# Design review: a nanobody against an interleukin family protein from Batrachia

Target sequence: MMRCLCLLPAILAISVTADFGRPAADPEEGCAHVSSVFPSMLRELRNTFDKVKDYFQMKDNNLDTILLRDDLLEDFKGQLGCHSVSEMLRFYLDEVLPKANSQNKSIEQTVNFIGNTLFELRHMLKRCHRFLACEKRTKTIRQIKETYSKMEDNGINKAMGEFDIFIDYIEEYLMSKKR

Starting nanobody, numbered sequentially like the target: QVQLVESGGGLVQAGGSLRLSCAVSGRTDRVQAMGWFRQAPGKEREFVAGILVSDDSTYVADSAKGRFTISRDNAKNSVYLQMDSLKPEDTALYYCAALIHDLGYYLRTAAYYNYWGQGTQVTVSS

Co-folded model of the target and the binder:
Amino acid sequence: MMRCLCLLPAILAISVTADFGRPAADPEEGCAHVSSVFPSMLRELRNTFDKVKDYFQMKDNNLDTILLRDDLLEDFKGQLGCHSVSEMLRFYLDEVLPKANSQNKSIEQTVNFIGNTLFELRHMLKRCHRFLACEKRTKTIRQIKETYSKMEDNGINKAMGEFDIFIDYIEEYLMSKKR
Amino acid sequence: QVQLVESGGGLVQAGGSLRLSCAVSGRTDRVQAMGWFRQAPGKEREFVAGILVSDDSTYVADSAKGRFTISRDNAKNSVYLQMDSLKPEDTALYYCAALIHDLGYYLRTAAYYNYWGQGTQVTVSS
Repeated sequence: MMRCLCLLPAILAISVTADFGRPAADPEEGCAHVSSVFPSMLRELRNTFDKVKDYFQMKDNNLDTILLRDDLLEDFKGQLGCHSVSEMLRFYLDEVLPKANSQNKSIEQTVNFIGNTLFELRHMLKRCHRFLACEKRTKTIRQIKETYSKMEDNGINKAMGEFDIFIDYIEEYLMSKKR
Repeated sequence: QVQLVESGGGLVQAGGSLRLSCAVSGRTDRVQAMGWFRQAPGKEREFVAGILVSDDSTYVADSAKGRFTISRDNAKNSVYLQMDSLKPEDTALYYCAALIHDLGYYLRTAAYYNYWGQGTQVTVSS
């Protein structure tokens, strides 16, 4: 400021003032980055999950119930999509993956990689206003968490076993925002 | 979206054979697995056999192992269930189902299947 003595008037009036037009965070730059990298991140998640898929699905002893029904996908596609996606990412990162990681030492490294990739995906989504505009709440996520809790320890195996469904829903959401 | 039509059911004597067919149409590019399920009167729908689209790996329920074979013909968009050495307890309405998620072991579970046919009756007499 002190060193930009009389630069402001001329610079503000020219294309250099675009530097002072200060988009406070260029909303299109964050969204362009997310759009360019999320396909490879989702592919990495699927490939990594393949290494532990049978472990969780074979341990799931409640086959009468699906956790991630297609009404979750409808929420992702609706006006509450950004909230629903954010809540489900938090659910897996905060509630499911930490407990899944402690089940068996042989899967620990793989579950850690899943967690780190989901964590990175969540952080990238926060940089894009198109993925974070939220106005309403939904009961679908509450119902998922209630169903998960009723399964007690088996909820972990169910939620991890359905991980590919979760990733498919994330992909559909992100593709709908990609343009 | 995905439409499924079963055929090939009928009445057969114990020890006999039947071949069920399932014609698959619509958005078949999303299908990850196909399954055969059955439901006897008063019983829950149960898994019979499944096949993965990616590599044609097959899975057969213990009650049908060694007697039933699932296969598919990609060119005809069709899935088959060859049923040999039929028993009266195999009597049921047989359903073809399509699964659009890559679910691995869950292909044995009816709740995860997205599209269902109307069913074809198989009756095995003593």

All structures here are computed rather than measured, so read every effect on binding as a prediction.

## 1. D102F and Y112A

With D102F and Y112A, both in CDR3, the binder is predicted to be far looser than the starting design. Binder Asp102 forms a salt bridge and a backbone hydrogen bond with target Lys53. Binder Tyr112 rests against target Ile66, Glu162 and Ile165 and hydrogen-bonds to Lys158 and Glu162.

Phenylalanine cannot supply the charge, nor alanine the ring and hydroxyl. The candidate cannot be placed reliably on the target, and neither mutation can be blamed individually. The start remains the working design.

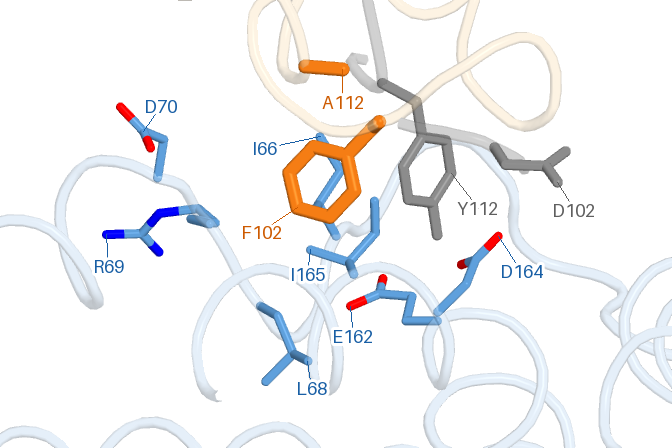
D102F and Y112A near target Ile66, Glu162, Asp164 and Ile165, with old side chains in gray, new ones in orange and target residues in blue. Only one of the repeated predictions is pictured each time, with dashes for its possible hydrogen bonds; a bond that most other predictions lack is treated as absent in the text.

## 2. G104Y

Following G104Y, the target is predicted to be bound worse than by the working design. Gly104 in CDR3 only grazes target Lys53 and Gln57, and with tyrosine the pose becomes uncertain. A rigid aromatic ring may suit this polar stretch of helix poorly. The mutation is dropped.

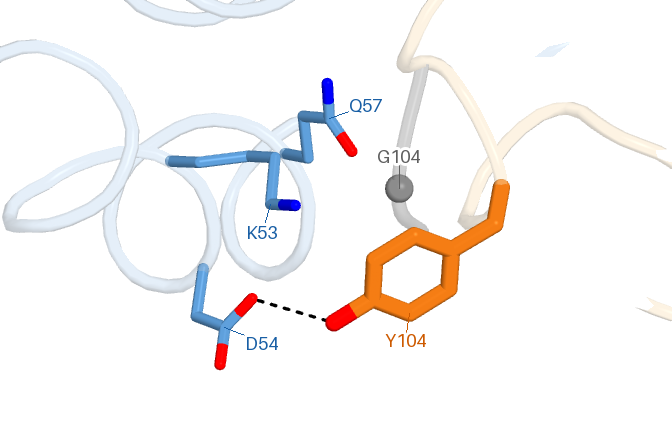
G104Y beside target Lys53, Asp54 and Gln57.

## 3. L103D

L103D is a large predicted regression from the working design. Leu103 in CDR3 lies against target Ile165, while its backbone hydrogen-bonds to target Gln57. Aspartate gives no dependable pose, plausibly because it trades a hydrophobic contact for a negative charge near the target's Asp164 and Asp168. Leucine stays.

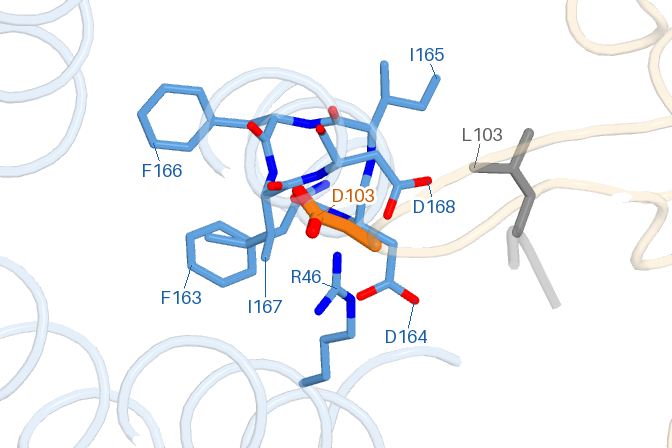
L103D laid onto the earlier design's pose, near target Asp164, Ile165 and Asp168.

## 4. Y106W

Y106W leaves the binder likely much looser than the working design. Tyr106 in CDR3 nestles among target Gln57, Asp60, Leu63, Gly161 and Glu162, hydrogen-bonding to Asp60 and, through its backbone, to Gln57.

The tryptophan candidate has no trustworthy placement. Its larger ring and missing hydroxyl may both count against it, so aromatic character alone seems insufficient. It is discarded.

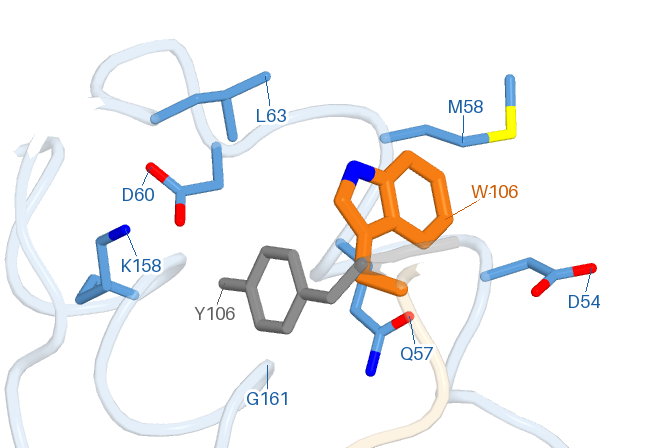
Y106W laid onto the earlier design's pose, among target Gln57, Asp60, Leu63 and Gly161.

## 5. Y106R

After Y106R, the target is expected to be held far less well than by the working design. Arginine could in principle pair with target Asp60 or Glu162, both of which the tyrosine touches, yet no convincing pose emerges. A flexible, charged chain probably cannot reproduce the ring's fit. Tyr106 is retained.

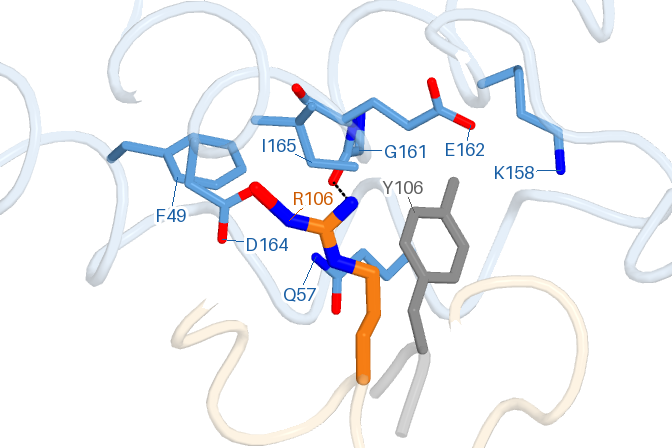
Y106R near target Gln57, Gly161, Glu162 and Asp164.

## 6. D102G

D102G is a predicted step back from the working design. The salt bridge and backbone hydrogen bond to target Lys53 disappear, and glycine only brushes target Asp164 and Ile165. The neighboring binder Leu103 also loses its contact with Ile165, suggesting that the side chain at 102 helps position this part of CDR3. The mutation is not kept.

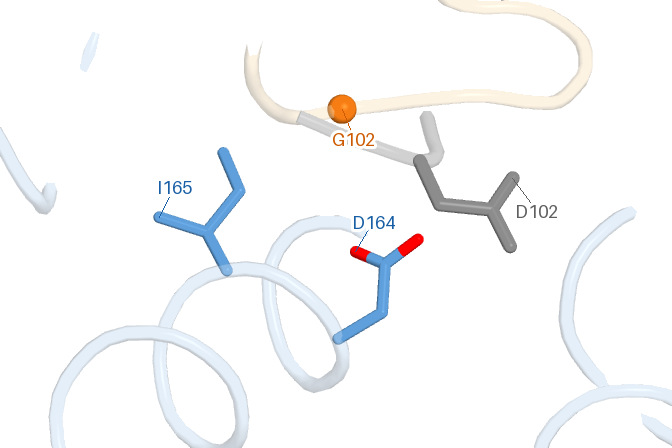
D102G near target Asp164 and Ile165, with the old binder laid onto the new pose.

## 7. Y106Q

With Y106Q, modeled binding is far looser than for the working design. Glutamine can form hydrogen bonds but has no ring to lay between target Gln57, Leu63 and Gly161, and its pose is unresolved. Together with tryptophan and arginine, this suggests that the site needs tyrosine's particular combination of shape and hydroxyl. The working design is unchanged.

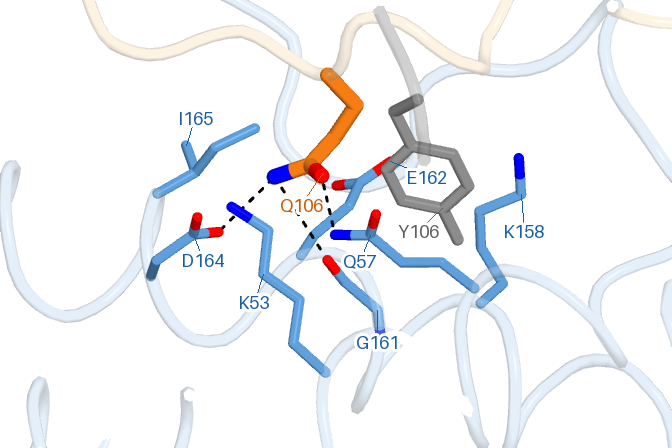
Y106Q near target Gln57, Lys158, Gly161 and Glu162.

## 8. Y112K

Following Y112K, the target is predicted to be bound much more weakly than by the working design. Tyrosine serves both the hydrophobic target pair Ile66 and Ile165 and the charged pair Lys158 and Glu162. Lysine might attract Glu162, but it would offer the isoleucines less surface and could repel Lys158. No reliable pose supports these details, so they remain inferences. Tyr112 stays.

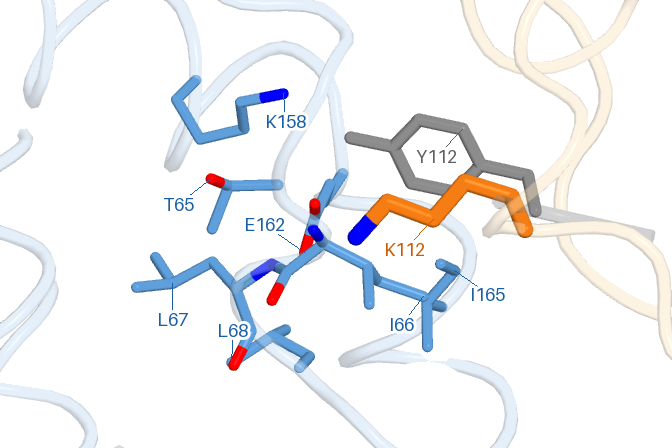
Y112K laid onto the earlier design's pose, near target Ile66, Lys158, Glu162 and Ile165.

## 9. V53W

V53W is a large predicted improvement on the working design. Binder position 53 lies in CDR2, and neither valine nor tryptophan keeps a persistent contact with the target. Elsewhere, binder Asn114 gains a hydrogen bond to target Asp70, while binder Thr109 eases away from target Leu63.

These shifts do not readily explain so large a gain. Tryptophan may act indirectly, perhaps by supporting the binding loops. The candidate becomes the working design.

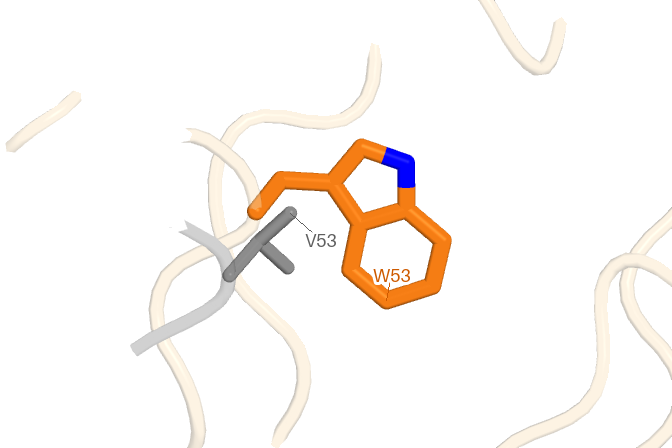
V53W, with no target residue close enough to be drawn.

## 10. T109A

T109A makes the binder likely tighter than the working design. Thr109 in CDR3 now only skims Leu63 in the target's loop, whereas alanine settles against it. A small nonpolar side chain plausibly approaches the leucine more comfortably than a branched one bearing a hydroxyl. T109A joins V53W in the working design.

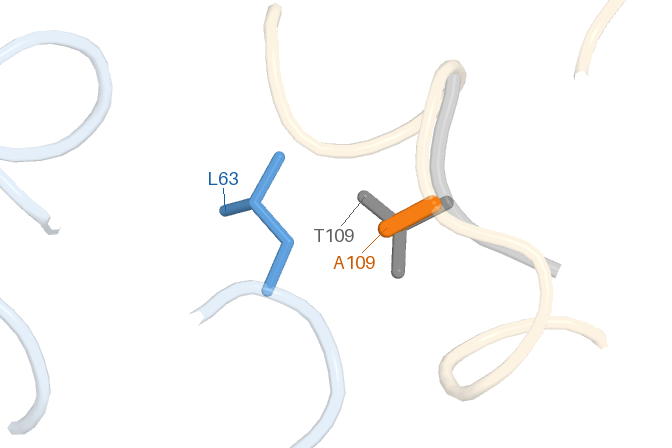
T109A beside target Leu63.

## 11. D56G

After D56G, the target is expected to be bound about as well as by the working design. This CDR2 position has no lasting target contact as either aspartate or glycine, consistent with its charge contributing little. The mutation is not carried forward.

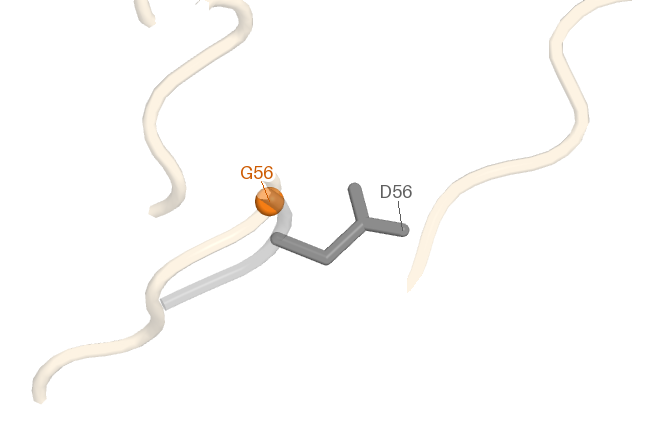
D56G, with no target residue near enough to appear.

## 12. G104R and Y105G

G104R and Y105G together are a predicted improvement on the working design. Where Gly104 made only glancing contact, arginine forms salt bridges with target Asp50 and Asp54 and a hydrogen bond to the Asp50 backbone. It also lies along target Lys53, despite their like charges. Gly105 gives up the tyrosine's contacts with target Gln57 and Met58 but keeps the backbone hydrogen bond to Gln57.

There are costs elsewhere in CDR3. His101 loses a hydrogen bond to target Asp70, Leu103 its backbone bond to Gln57, and Tyr106 its contact with Glu162. Binder Asp102 also ends up near the like-charged target Asp50 and Asp164. The new salt bridges may outweigh all this, though the candidate does not separate the mutations. Both enter the working design.

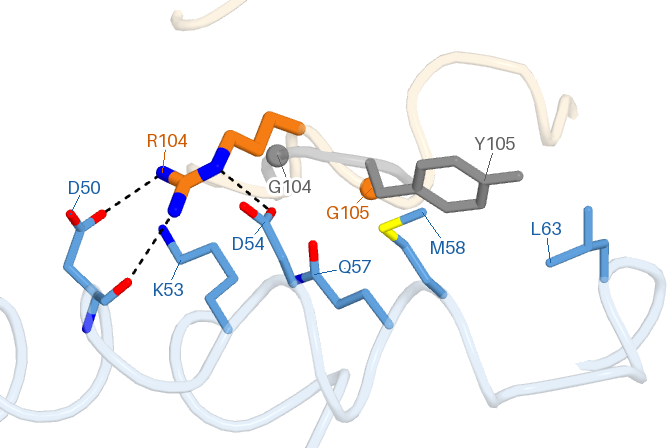
G104R and Y105G near target Asp50, Lys53, Asp54, Gln57 and Met58.

## 13. G105F

With G105F, the binder is likely looser than the working design. Phenylalanine keeps the backbone hydrogen bond to target Gln57 and restores ring contacts with Gln57 and Met58. Binder Leu103 regains its bond to Gln57, binder Tyr106 meets target Glu162 again, and binder Asp102 moves away from target Asp164.

These changes look favorable and do not account for the result. Glycine's backbone freedom may matter more than a ring when Arg104 is next door. Gly105 is retained.

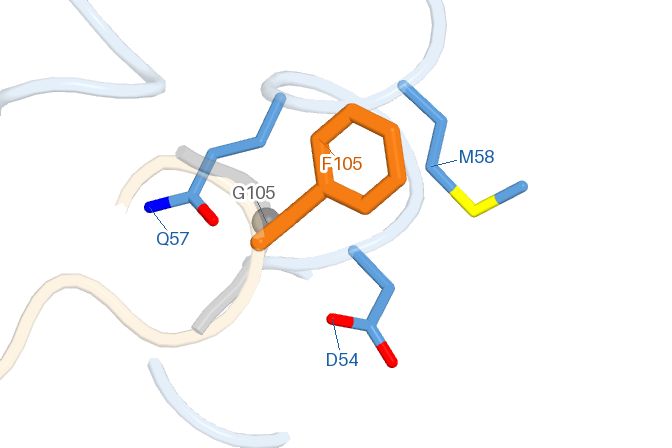
G105F beside target Asp54, Gln57 and Met58.

## 14. D102N and A111I

Following D102N and A111I, both in CDR3, predicted binding is about equal to the working design's. Asn102 replaces the salt bridge to target Lys53 with a hydrogen bond, keeps the backbone bond, and removes the like-charge pairing with target Asp50 and Asp164. Ile111 presses against target Thr65 and Ile66, where alanine only grazed the loop.

Gains and losses may cancel, or both mutations may be nearly neutral. Neither is adopted.

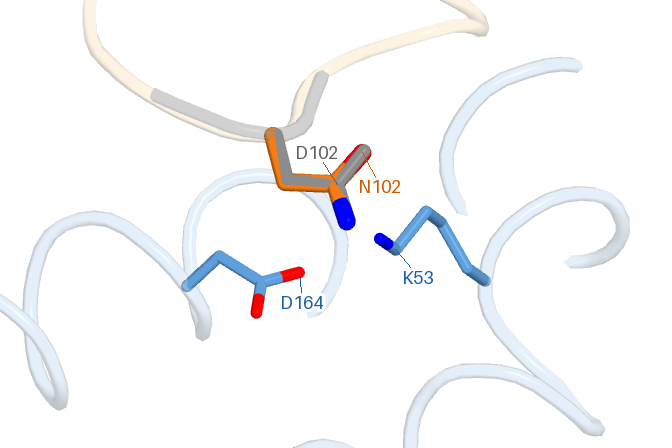
D102N near target Lys53 and Asp164.

## 15. R30K

R30K brings essentially no predicted change from the working design. Arg30 in CDR1 has only a faint contact with target Glu172, and lysine has no consistent contact at all. That peripheral interaction appears to contribute little. Arg30 stays.

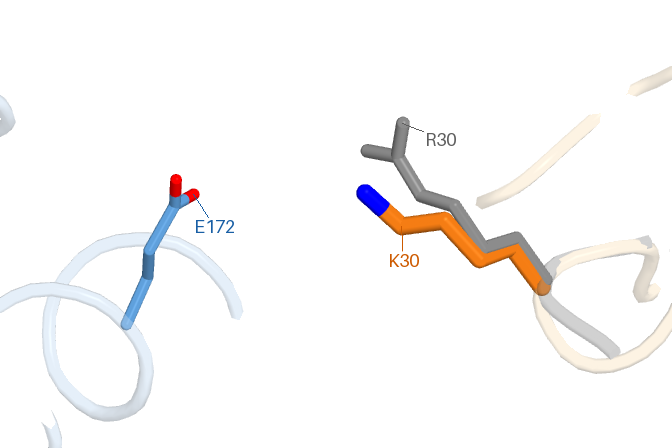
R30K near target Glu172.

## 16. R104K

R104K leaves the binder likely looser than the working design. Lysine preserves the charge but merely brushes target Gln57, losing the salt bridges to Asp50 and Asp54, the hydrogen bond to the Asp50 backbone and the contact along Lys53. Arginine's longer reach and broad guanidinium group probably let it span both aspartates in a way lysine cannot. The mutation is dropped.

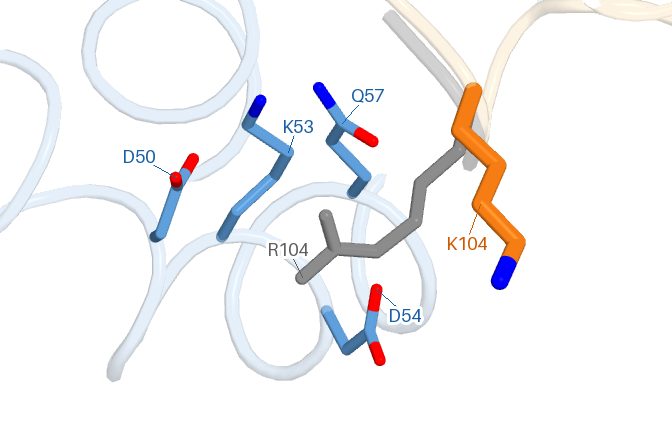
R104K near target Asp50, Lys53, Asp54 and Gln57.

## The final design

The best design overall is the candidate from section 12, carrying V53W, G104R, Y105G and T109A. It is predicted to bind far better than the start, with a confidently modeled interface.

Final sequence: QVQLVESGGGLVQAGGSLRLSCAVSGRTDRVQAMGWFRQAPGKEREFVAGILWSDDSTYVADSAKGRFTISRDNAKNSVYLQMDSLKPEDTALYYCAALIHDLRGYLRAAAYYNYWGQGTQVTVSS

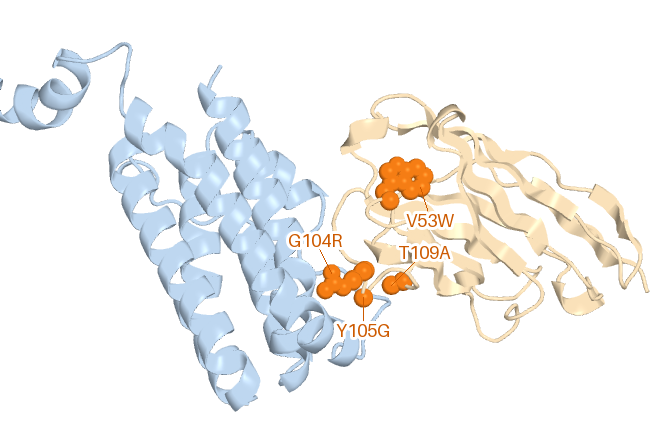
The whole final complex, with the target in pale blue, the binder in pale orange and side chains that differ from the start as orange spheres.

## What the predictions favor against this target

CDR3 carries the interface, and the predictions most strongly favor keeping its tyrosines at 106 and 112. Binder Tyr106 combines a ring against target Leu63 and Gly161 with a hydrogen bond to Asp60. Binder Tyr112 covers target Ile66 and Ile165 while bonding to Lys158 and Glu162. Binder Leu103 adds a hydrophobic contact with Ile165, as does His101, which also bonds to target Asp168 but was never varied.

Along the target helix bearing Asp50, Lys53 and Asp54, the models favor arginine at binder 104 for the aspartates and a polar partner at 102 for the lysine. Aspartate serves at 102, and asparagine appears tolerable alongside A111I. Small residues are preferred nearby: glycine at 105 when paired with Arg104, and alanine at 109 against target Leu63. Tryptophan at binder 53 is strongly favored despite having no steady target contact, while the mutations tried at binder 30 and 56 matter little.

The predictions argue against replacing either tyrosine, putting an acid at 103, stripping the side chain from 102, using tyrosine or lysine at 104, or placing phenylalanine at 105 beside Arg104.